Designing a minibinder against ribosomal RNA large subunit methyltransferase H

Target sequence, from Thermodesulfobacteriota: MKRVRRLWIRKIKVLAPGPLKFSFVKEGVDSYVEKISPLCPIEVCFPKVKSGIQDKEERLKLEGKILKKHLNGNEFLVVLDERGQSLNTKILAMKIEKWLEASKDLCFLVGGPEGLSDEFKQRADFLLSLSSLTLNHEIALLVLMEALYRSLTILKKIPYHRE

Starting minibinder, 79 residues: GLSEEEKEELVERMQRFLFRLGYRISLFFKRRLQRQAEAEGSDEAEEDADILASKIHNVVMPLVGVPLERFVEAVEAAQ

Computed backbone of the complex, before any changes:
């Protein structure tokens, strides 16, 4: 009983540059947060990044500066990257359980339209690939939320994942 | 008495309730801070609101752990 309580005291943070452009993505993310919140403490954070910047490198630099303010260095950092490790659902669930047990909060970082700078990929404790397909960054966010919810239902033995 | 499986189910239900409650409290403050920052209309105000909302969440969520621990103790003592 103490092990189960300790496992779920740690929180998951989902961090991405905002604001979100698509209303259906915002609504979808809110819906998943509602479903995840009783299973595990969760925070979603989409700090606003100034629009109208045409230069890719300048945009990535600005996004990086803002994202770094929301990282405290005490988190296990999972960066979403299409070249990262691809995991099936059961393996991802087992890794999430292990990461939450490691006495650190767990942070999933999703890039913006131009991705993430190499600085974040080098800082990552784990690089995760959700799909071999290239995904729009807001669609990737929805896929991440589904993967997190599904992983938590497996860990909590809630009927959702079907083999 | 309650089986170990039944005790675990009670703890799980209380945990889900307390986590949802903590989330709702955190969300209430987050929405209030965001509305205030939007009224100010500056990027700095919005950034400060996001940071403060996160700090409030980090206070609220551990606090639900206190009643959860007491509930677990009560369930473990039950016959």
């Amino acid at each position: 009983m103490k092990r189960v309580r300790r496992l779920w005291i740690r929180k998951i943070k989902v961090l991405a540059p905002g604001p979100l452009k698509f209303s259906f993505v915002k609504e979808g993310v809110d819906s998943y947060v509602e479903k995840i919140s009783p299973l595990c403490p969760i925070e979603v954070c989409f700090p606003k990044v100034k629009s109208g910047i045409q230069d890719k490198e300048e945009r990535l630099k600005l996004e990086g500066k803002i994202l770094k303010k929301h990282l405290n260095g005490n988190e296990f950092l999972v960066v979403l990257d299409e070249r990262g490790q691809s995991l099936n659902t059961k393996i991802l669930a087992m890794k999430i359980e292990k990461w939450l047990e490691a006495s650190k909060d767990l942070c999933f970082l999703v890039g913006g339209p131009e991705g993430l700078s190499d600085e974040f990929k080098q800082r990552a404790d784990f690089l995760l690939s959700l799909s071999s397909l290239t995904l729009n960054h807001e669609i990737a966010l929805l896929v991440l939320m589904e993967a997190l919810y599904r992983s938590l239902t497996i860990l909590k033995k809630i009927p959702y994942h079907r083999e | 008495g309650l089986s170990e499986e039944e005790k675990e189910e009670l703890v799980e239900r209380m945990q889900r309730f307390l986590f949802r409650l903590g989330y709702r409290i955190s969300l209430f403050f987050k929405r209030r801070l965001q509305r205030q920052a939007e009224a100010e209309g500056s990027d700095e105000a919005e950034e400060d609101a996001d940071i403060l909302a996160s700090k409030i969440h980090n206070v609220v969520m551990p606090l639900v752990g206190v009643p959860l621990e007491r509930f677990v103790e009560a369930v473990e003592a039950a016959q």

The site on this methyltransferase centres on residues 33 to 45, where a helix leads through a loop into a strand. The binder's first helix sets Phe19 against target Trp8 and the largely nonpolar stretch from Pro38 to Pro41, and Tyr23 against target Val33, Glu34 and Ser37. Its second helix faces a charged surface that includes target Lys11, Glu43 and Lys48. All structures and outcomes here are computed predictions, untested by experiment.

Trial 1 makes S54Y, and predicted affinity decreases sharply. Binder Ser54, on the second helix, hydrogen bonds to target Glu43. With tyrosine there, the binder cannot be placed reliably. The ring may be too bulky for this polar spot. The starting design remains the current lead.

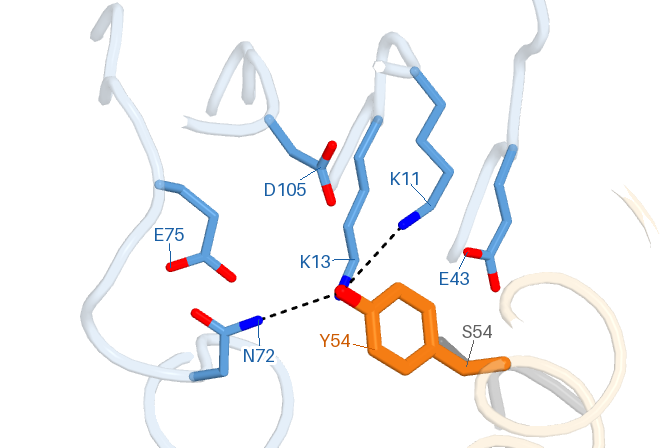
S54Y with target Lys11, Lys13 and Glu43, showing the old side chain in gray, the new one in orange and target residues in blue. Throughout, dashed lines are the polar contacts of just the one model drawn; the text counts only contacts that most of the models share.

Trial 2, Q15R, is expected to hurt badly. Gln15, on the binder's first helix, only grazes target Val4, Pro38, Leu39 and Lys156. The variant yields no trustworthy complex, but repulsion between the arginine and target Lys156 is a plausible cause.

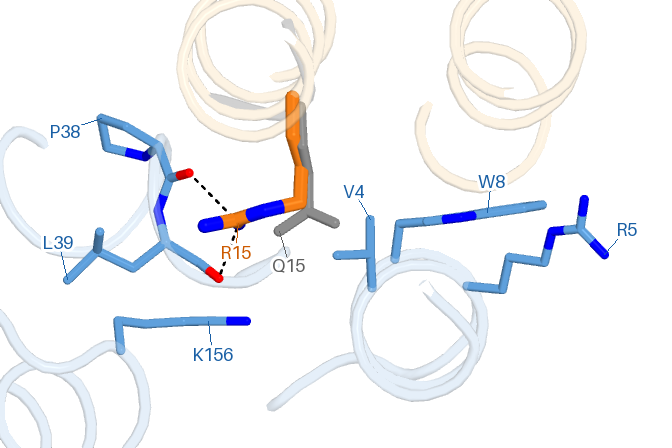
Q15R with target Val4, Pro38, Leu39 and Lys156.

With R16Q+I51L+M61Y in trial 3, predicted affinity increases. Binder Gln16 still rests on target Pro38 but gives up the arginine's contact with Ile158. On the second helix, Leu51 settles against target Lys69 and His70, where isoleucine only brushed His70, and Tyr61 takes over the methionine's contact with target Pro41. Leucine's different branching may fit this surface better, though the mutations' effects cannot be separated. This variant becomes the current lead.

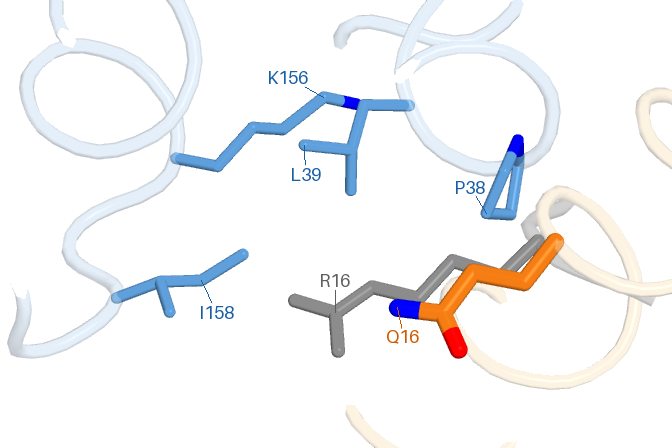
R16Q with target Pro38, Leu39, Lys156 and Ile158.

Trial 4 introduces E12V+K30Y+V72L, and predicted affinity falls steeply. In the current lead, Glu12 forms a salt bridge with target Lys156, Lys30 hydrogen bonds to the backbone of target Val44, and Val72 makes no lasting contact. The variant has no dependable binding position. Valine cannot form a salt bridge, and tyrosine is a stiff substitute for lysine, so either loss could contribute.

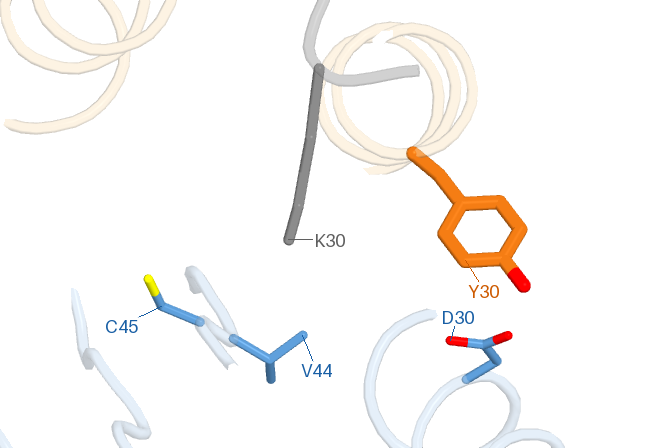
K30Y, overlaid on the earlier design's pose, with target Asp30, Val44 and Cys45.

Trial 5, E12Y+E46Q+S54D, is expected to hurt. Binder Tyr12 leans on target Arg3 in place of the salt bridge to Lys156. Binder Gln46 touches and hydrogen bonds to target Lys48, but without the former charge pairing. Binder Asp54 gains a salt bridge to target Lys13 and a hydrogen bond to His70, yet puts a negative charge beside Glu43, the serine's old partner. These electrostatic costs probably outweigh the gains.

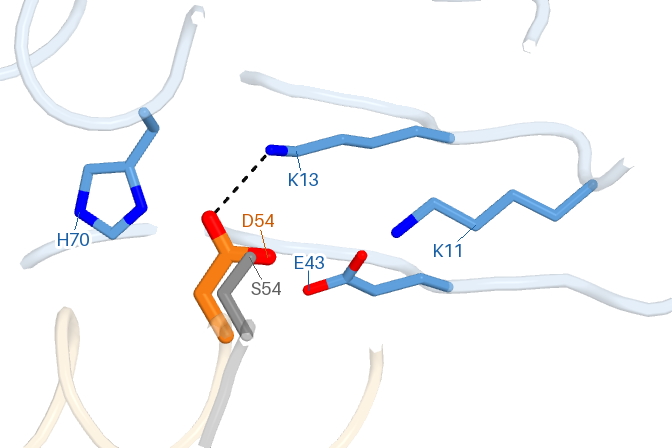
S54D with target Lys11, Lys13, Glu43 and His70.

Trial 6 combines V11I+Q15E+F19Y+H57F, and predicted affinity increases. Binder Glu15 lies against target Val4 and takes over the Lys156 salt bridge from binder Glu12. Binder Tyr19 still covers target Pro38 to Pro41 and also reaches Ile9. Phe57, on the second helix, spans target Lys11 and Glu43, where the current lead's histidine touched only Glu43. Binder position 11 loses a faint contact with target Arg5.

Elsewhere, binder Tyr23 now meets target Ile42, and binder Tyr61 hydrogen bonds to that residue's backbone. Complementary charge and closer aromatic packing may both contribute, but no single mutation can be credited. All four are carried forward in the current lead.

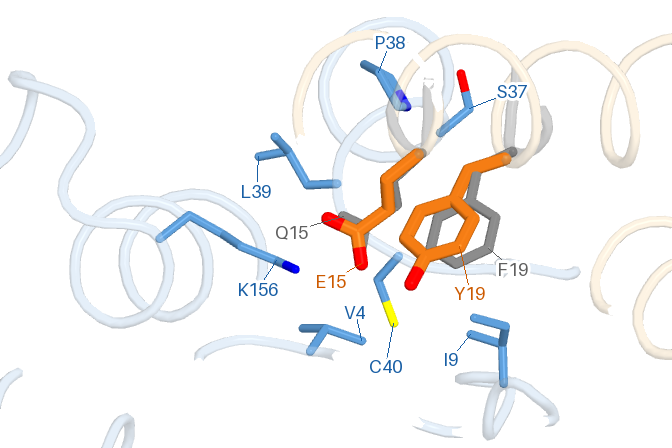
F19Y and Q15E with target Val4, Ile9, Pro38, Leu39, Cys40 and Lys156.

In trial 7, Y23R brings a large decrease in predicted affinity. Binder Tyr23 lies across target Val33, Ser37 and Ile42, whereas arginine pairs with target Glu34 instead. The hydrogen bonds from binder Lys30 and Tyr61 to the target strand's backbone also vanish. New contacts elsewhere, including a hydrogen bond from binder Tyr19 to the backbone of target Trp8, do not compensate. The ring at position 23 appears to seat the binder against the strand in a way that a salt bridge cannot.

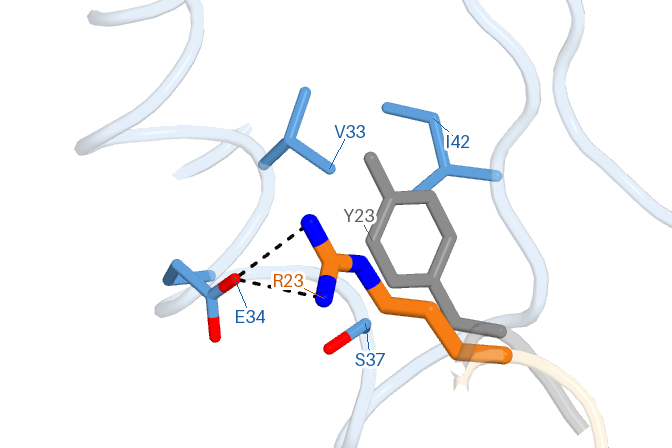
Y23R with target Val33, Glu34, Ser37 and Ile42.

Trial 8, Y23N+E47P+L68M, is expected to hurt severely. No reliable complex emerges, so the old contacts are the only guide. Asparagine is probably too small to cover the patch under binder Tyr23. Proline removes binder Glu47, which lies along target Lys69 and forms a salt bridge with it, and may also distort the second helix. Binder Leu68 has no regular partner to lose.

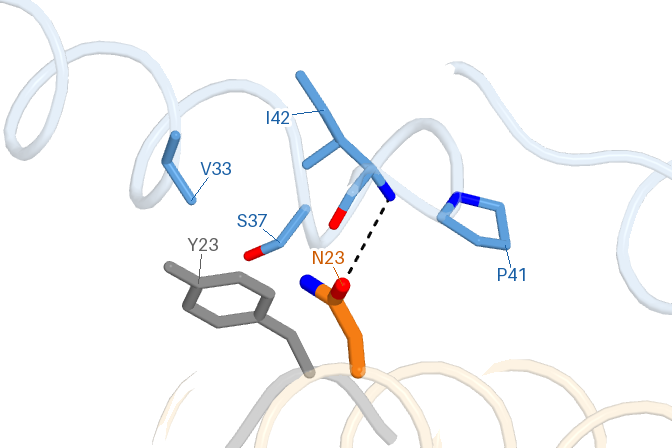
Y23N with target Val33, Ser37, Pro41 and Ile42.

For Y19L+L51M+F57I, in trial 9, predicted affinity decreases greatly. The mutations alter the binder's packing on target Ile9 and Pro38 to Pro41 (position 19), Lys69 and His70 (position 51), and Lys11 and Glu43 (position 57). The variant's placement is too uncertain to show new contacts. Losing two broad rings together may be responsible, though the methionine could share the blame.

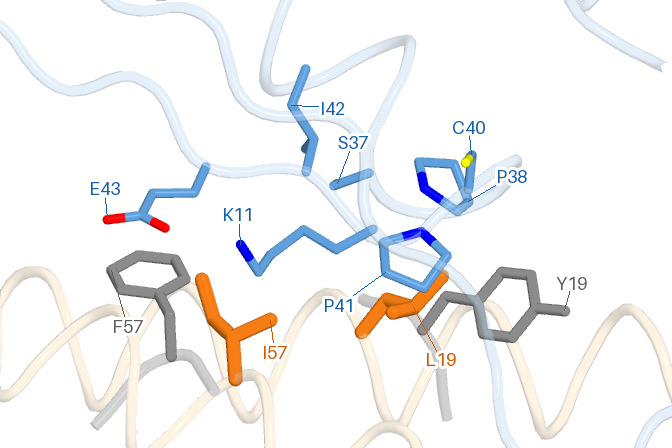
Y19L and F57I, overlaid on the earlier design's pose, with target Lys11, Pro38, Cys40, Pro41 and Glu43.

Trial 10 makes E12R+E47N+L51F+E69D, which lowers predicted affinity. Binder Asn47 leaves target Lys69 for Pro47 and Lys48, hydrogen bonding to the latter's backbone. Phe51, though larger than leucine, only skims target Lys69 and His70. Binder Asp69 loses the glutamate's contact with target Leu7, while binder position 12 stays unengaged. Binder Tyr23 and Tyr61 also let go of target Ile42. A looser hold on both the strand and target Lys69 is a likely explanation.

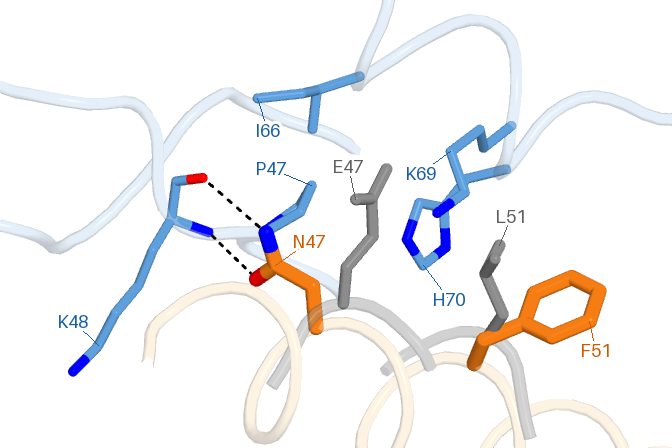
E47N and L51F with target Pro47, Lys48, Lys69 and His70.

Trial 11, E15R+D43E+F57R, is expected to hurt a great deal. In the current lead, Glu15 pairs with target Lys156, Phe57 rests on target Lys11 and Glu43, and Asp43 hardly reaches target Lys50. The variant finds no convincing position. Both arginines would sit near target lysines, and repulsion at position 15 would agree with trial 2.

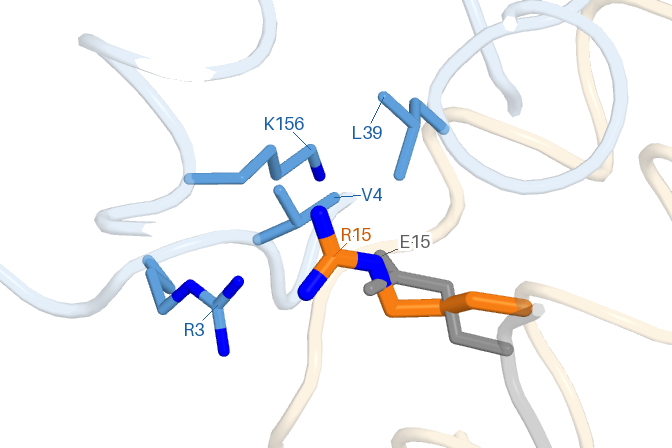
E15R, overlaid on the earlier design's pose, with target Arg3, Val4, Leu39 and Lys156.

Trial 12, P67A, is expected to help. Neither proline nor alanine at this second-helix position keeps contact with the target. Elsewhere, binder Tyr19 now touches target Trp8 and hydrogen bonds to its backbone. The benefit is presumably indirect, perhaps because alanine lets the helix settle differently. Ala67 joins the current lead.

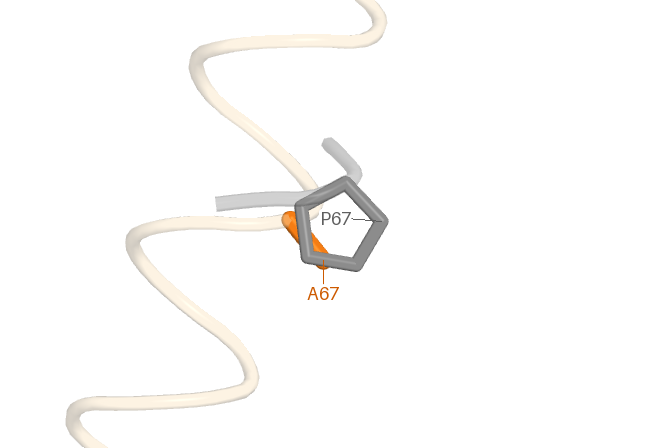
P67A, with no target residue near enough to be drawn.

With E8I in trial 13, predicted affinity is essentially unchanged. Neither side chain at this first-helix position engages the target consistently, which probably explains the tolerance. The current lead keeps Glu8.

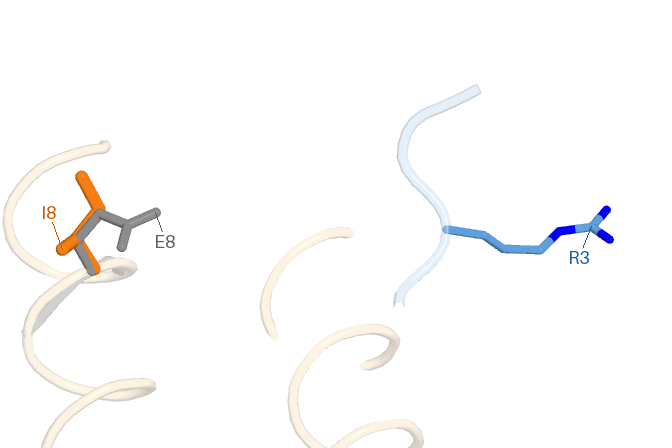
E8I with target Arg3.

Trial 14 introduces Y19L+E47K+F57M, and predicted affinity decreases. Binder Leu19 touches the same target residues as tyrosine but cannot hydrogen bond to Trp8. Binder Met57 keeps the contact with target Glu43 and adds Lys11. Binder Lys47 replaces the salt bridge to target Lys69 with a close pair of positive charges. That repulsion is a likely cost, although the lost rings may also matter.

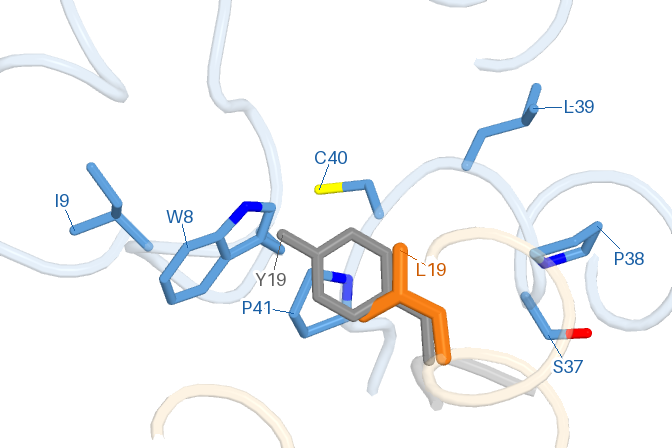
Y19L with target Trp8, Pro38, Leu39, Cys40 and Pro41.

In trial 15, Y19F leaves predicted affinity about the same. Binder Phe19 retains the packing on target Trp8 and Pro38 to Pro41 without the backbone hydrogen bond, and binder Glu76 gains a salt bridge to target Arg5. The hydroxyl therefore seems dispensable, unless the new salt bridge masks its loss. The current lead keeps Tyr19.

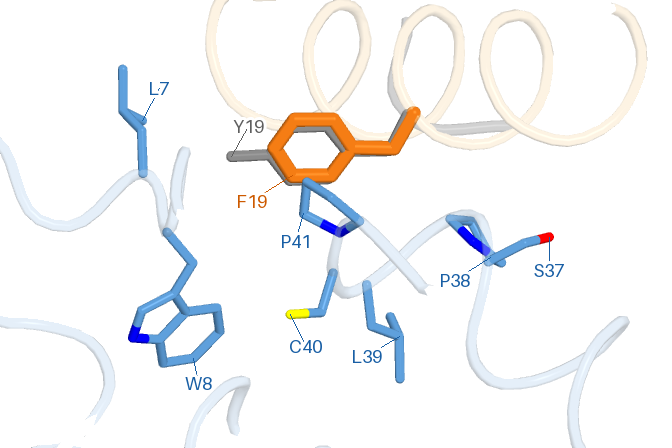
Y19F with target Trp8, Pro38, Leu39, Cys40 and Pro41.

The best design is the one from trial 12, carrying V11I+Q15E+R16Q+F19Y+I51L+H57F+M61Y+P67A. Its interface is modelled with confidence, and its predicted affinity is far above that of the starting design.

Final sequence: GLSEEEKEELIERMEQFLYRLGYRISLFFKRRLQRQAEAEGSDEAEEDADLLASKIFNVVYPLVGVALERFVEAVEAAQ

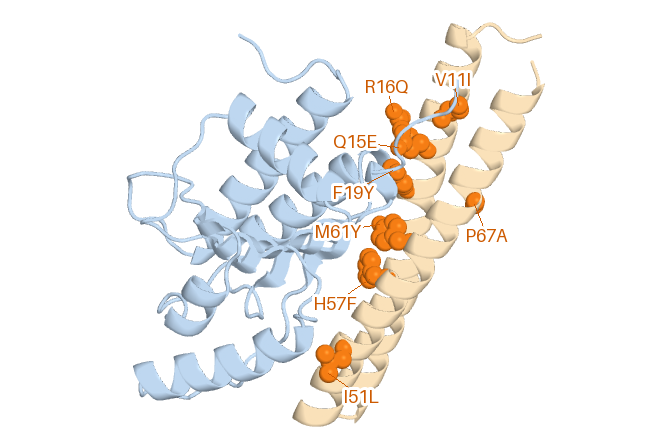
The whole final complex, with the target in pale blue, the binder in pale orange and side chains that differ from the start as orange spheres.

Against this target, the predictions favor an aromatic centre. Binder position 19 takes tyrosine or phenylalanine over target Trp8 and Pro38 to Pro41, and position 23 takes tyrosine over target Val33, Ser37 and Ile42. Binder Phe57 and Tyr61 along the target strand, and Leu51 against target Lys69 and His70, extend this packing, though each was tested only alongside other mutations. Away from the interface, alanine is preferred to proline at binder position 67.

Around that centre, the favored designs pair binder Glu15, Glu46 and Glu47 with target Lys156, Lys48 and Lys69, respectively. They keep the small binder Ser54 beside target Glu43, along with the hydrogen bonds from binder Lys30 and Tyr61 to the strand's backbone. The predictions argue most clearly against arginine at binder position 15 or 23 and tyrosine at 54. Combined mutations also suggest avoiding a negative charge at 54, a positive charge or proline at 47, and the loss of both rings at 19 and 57.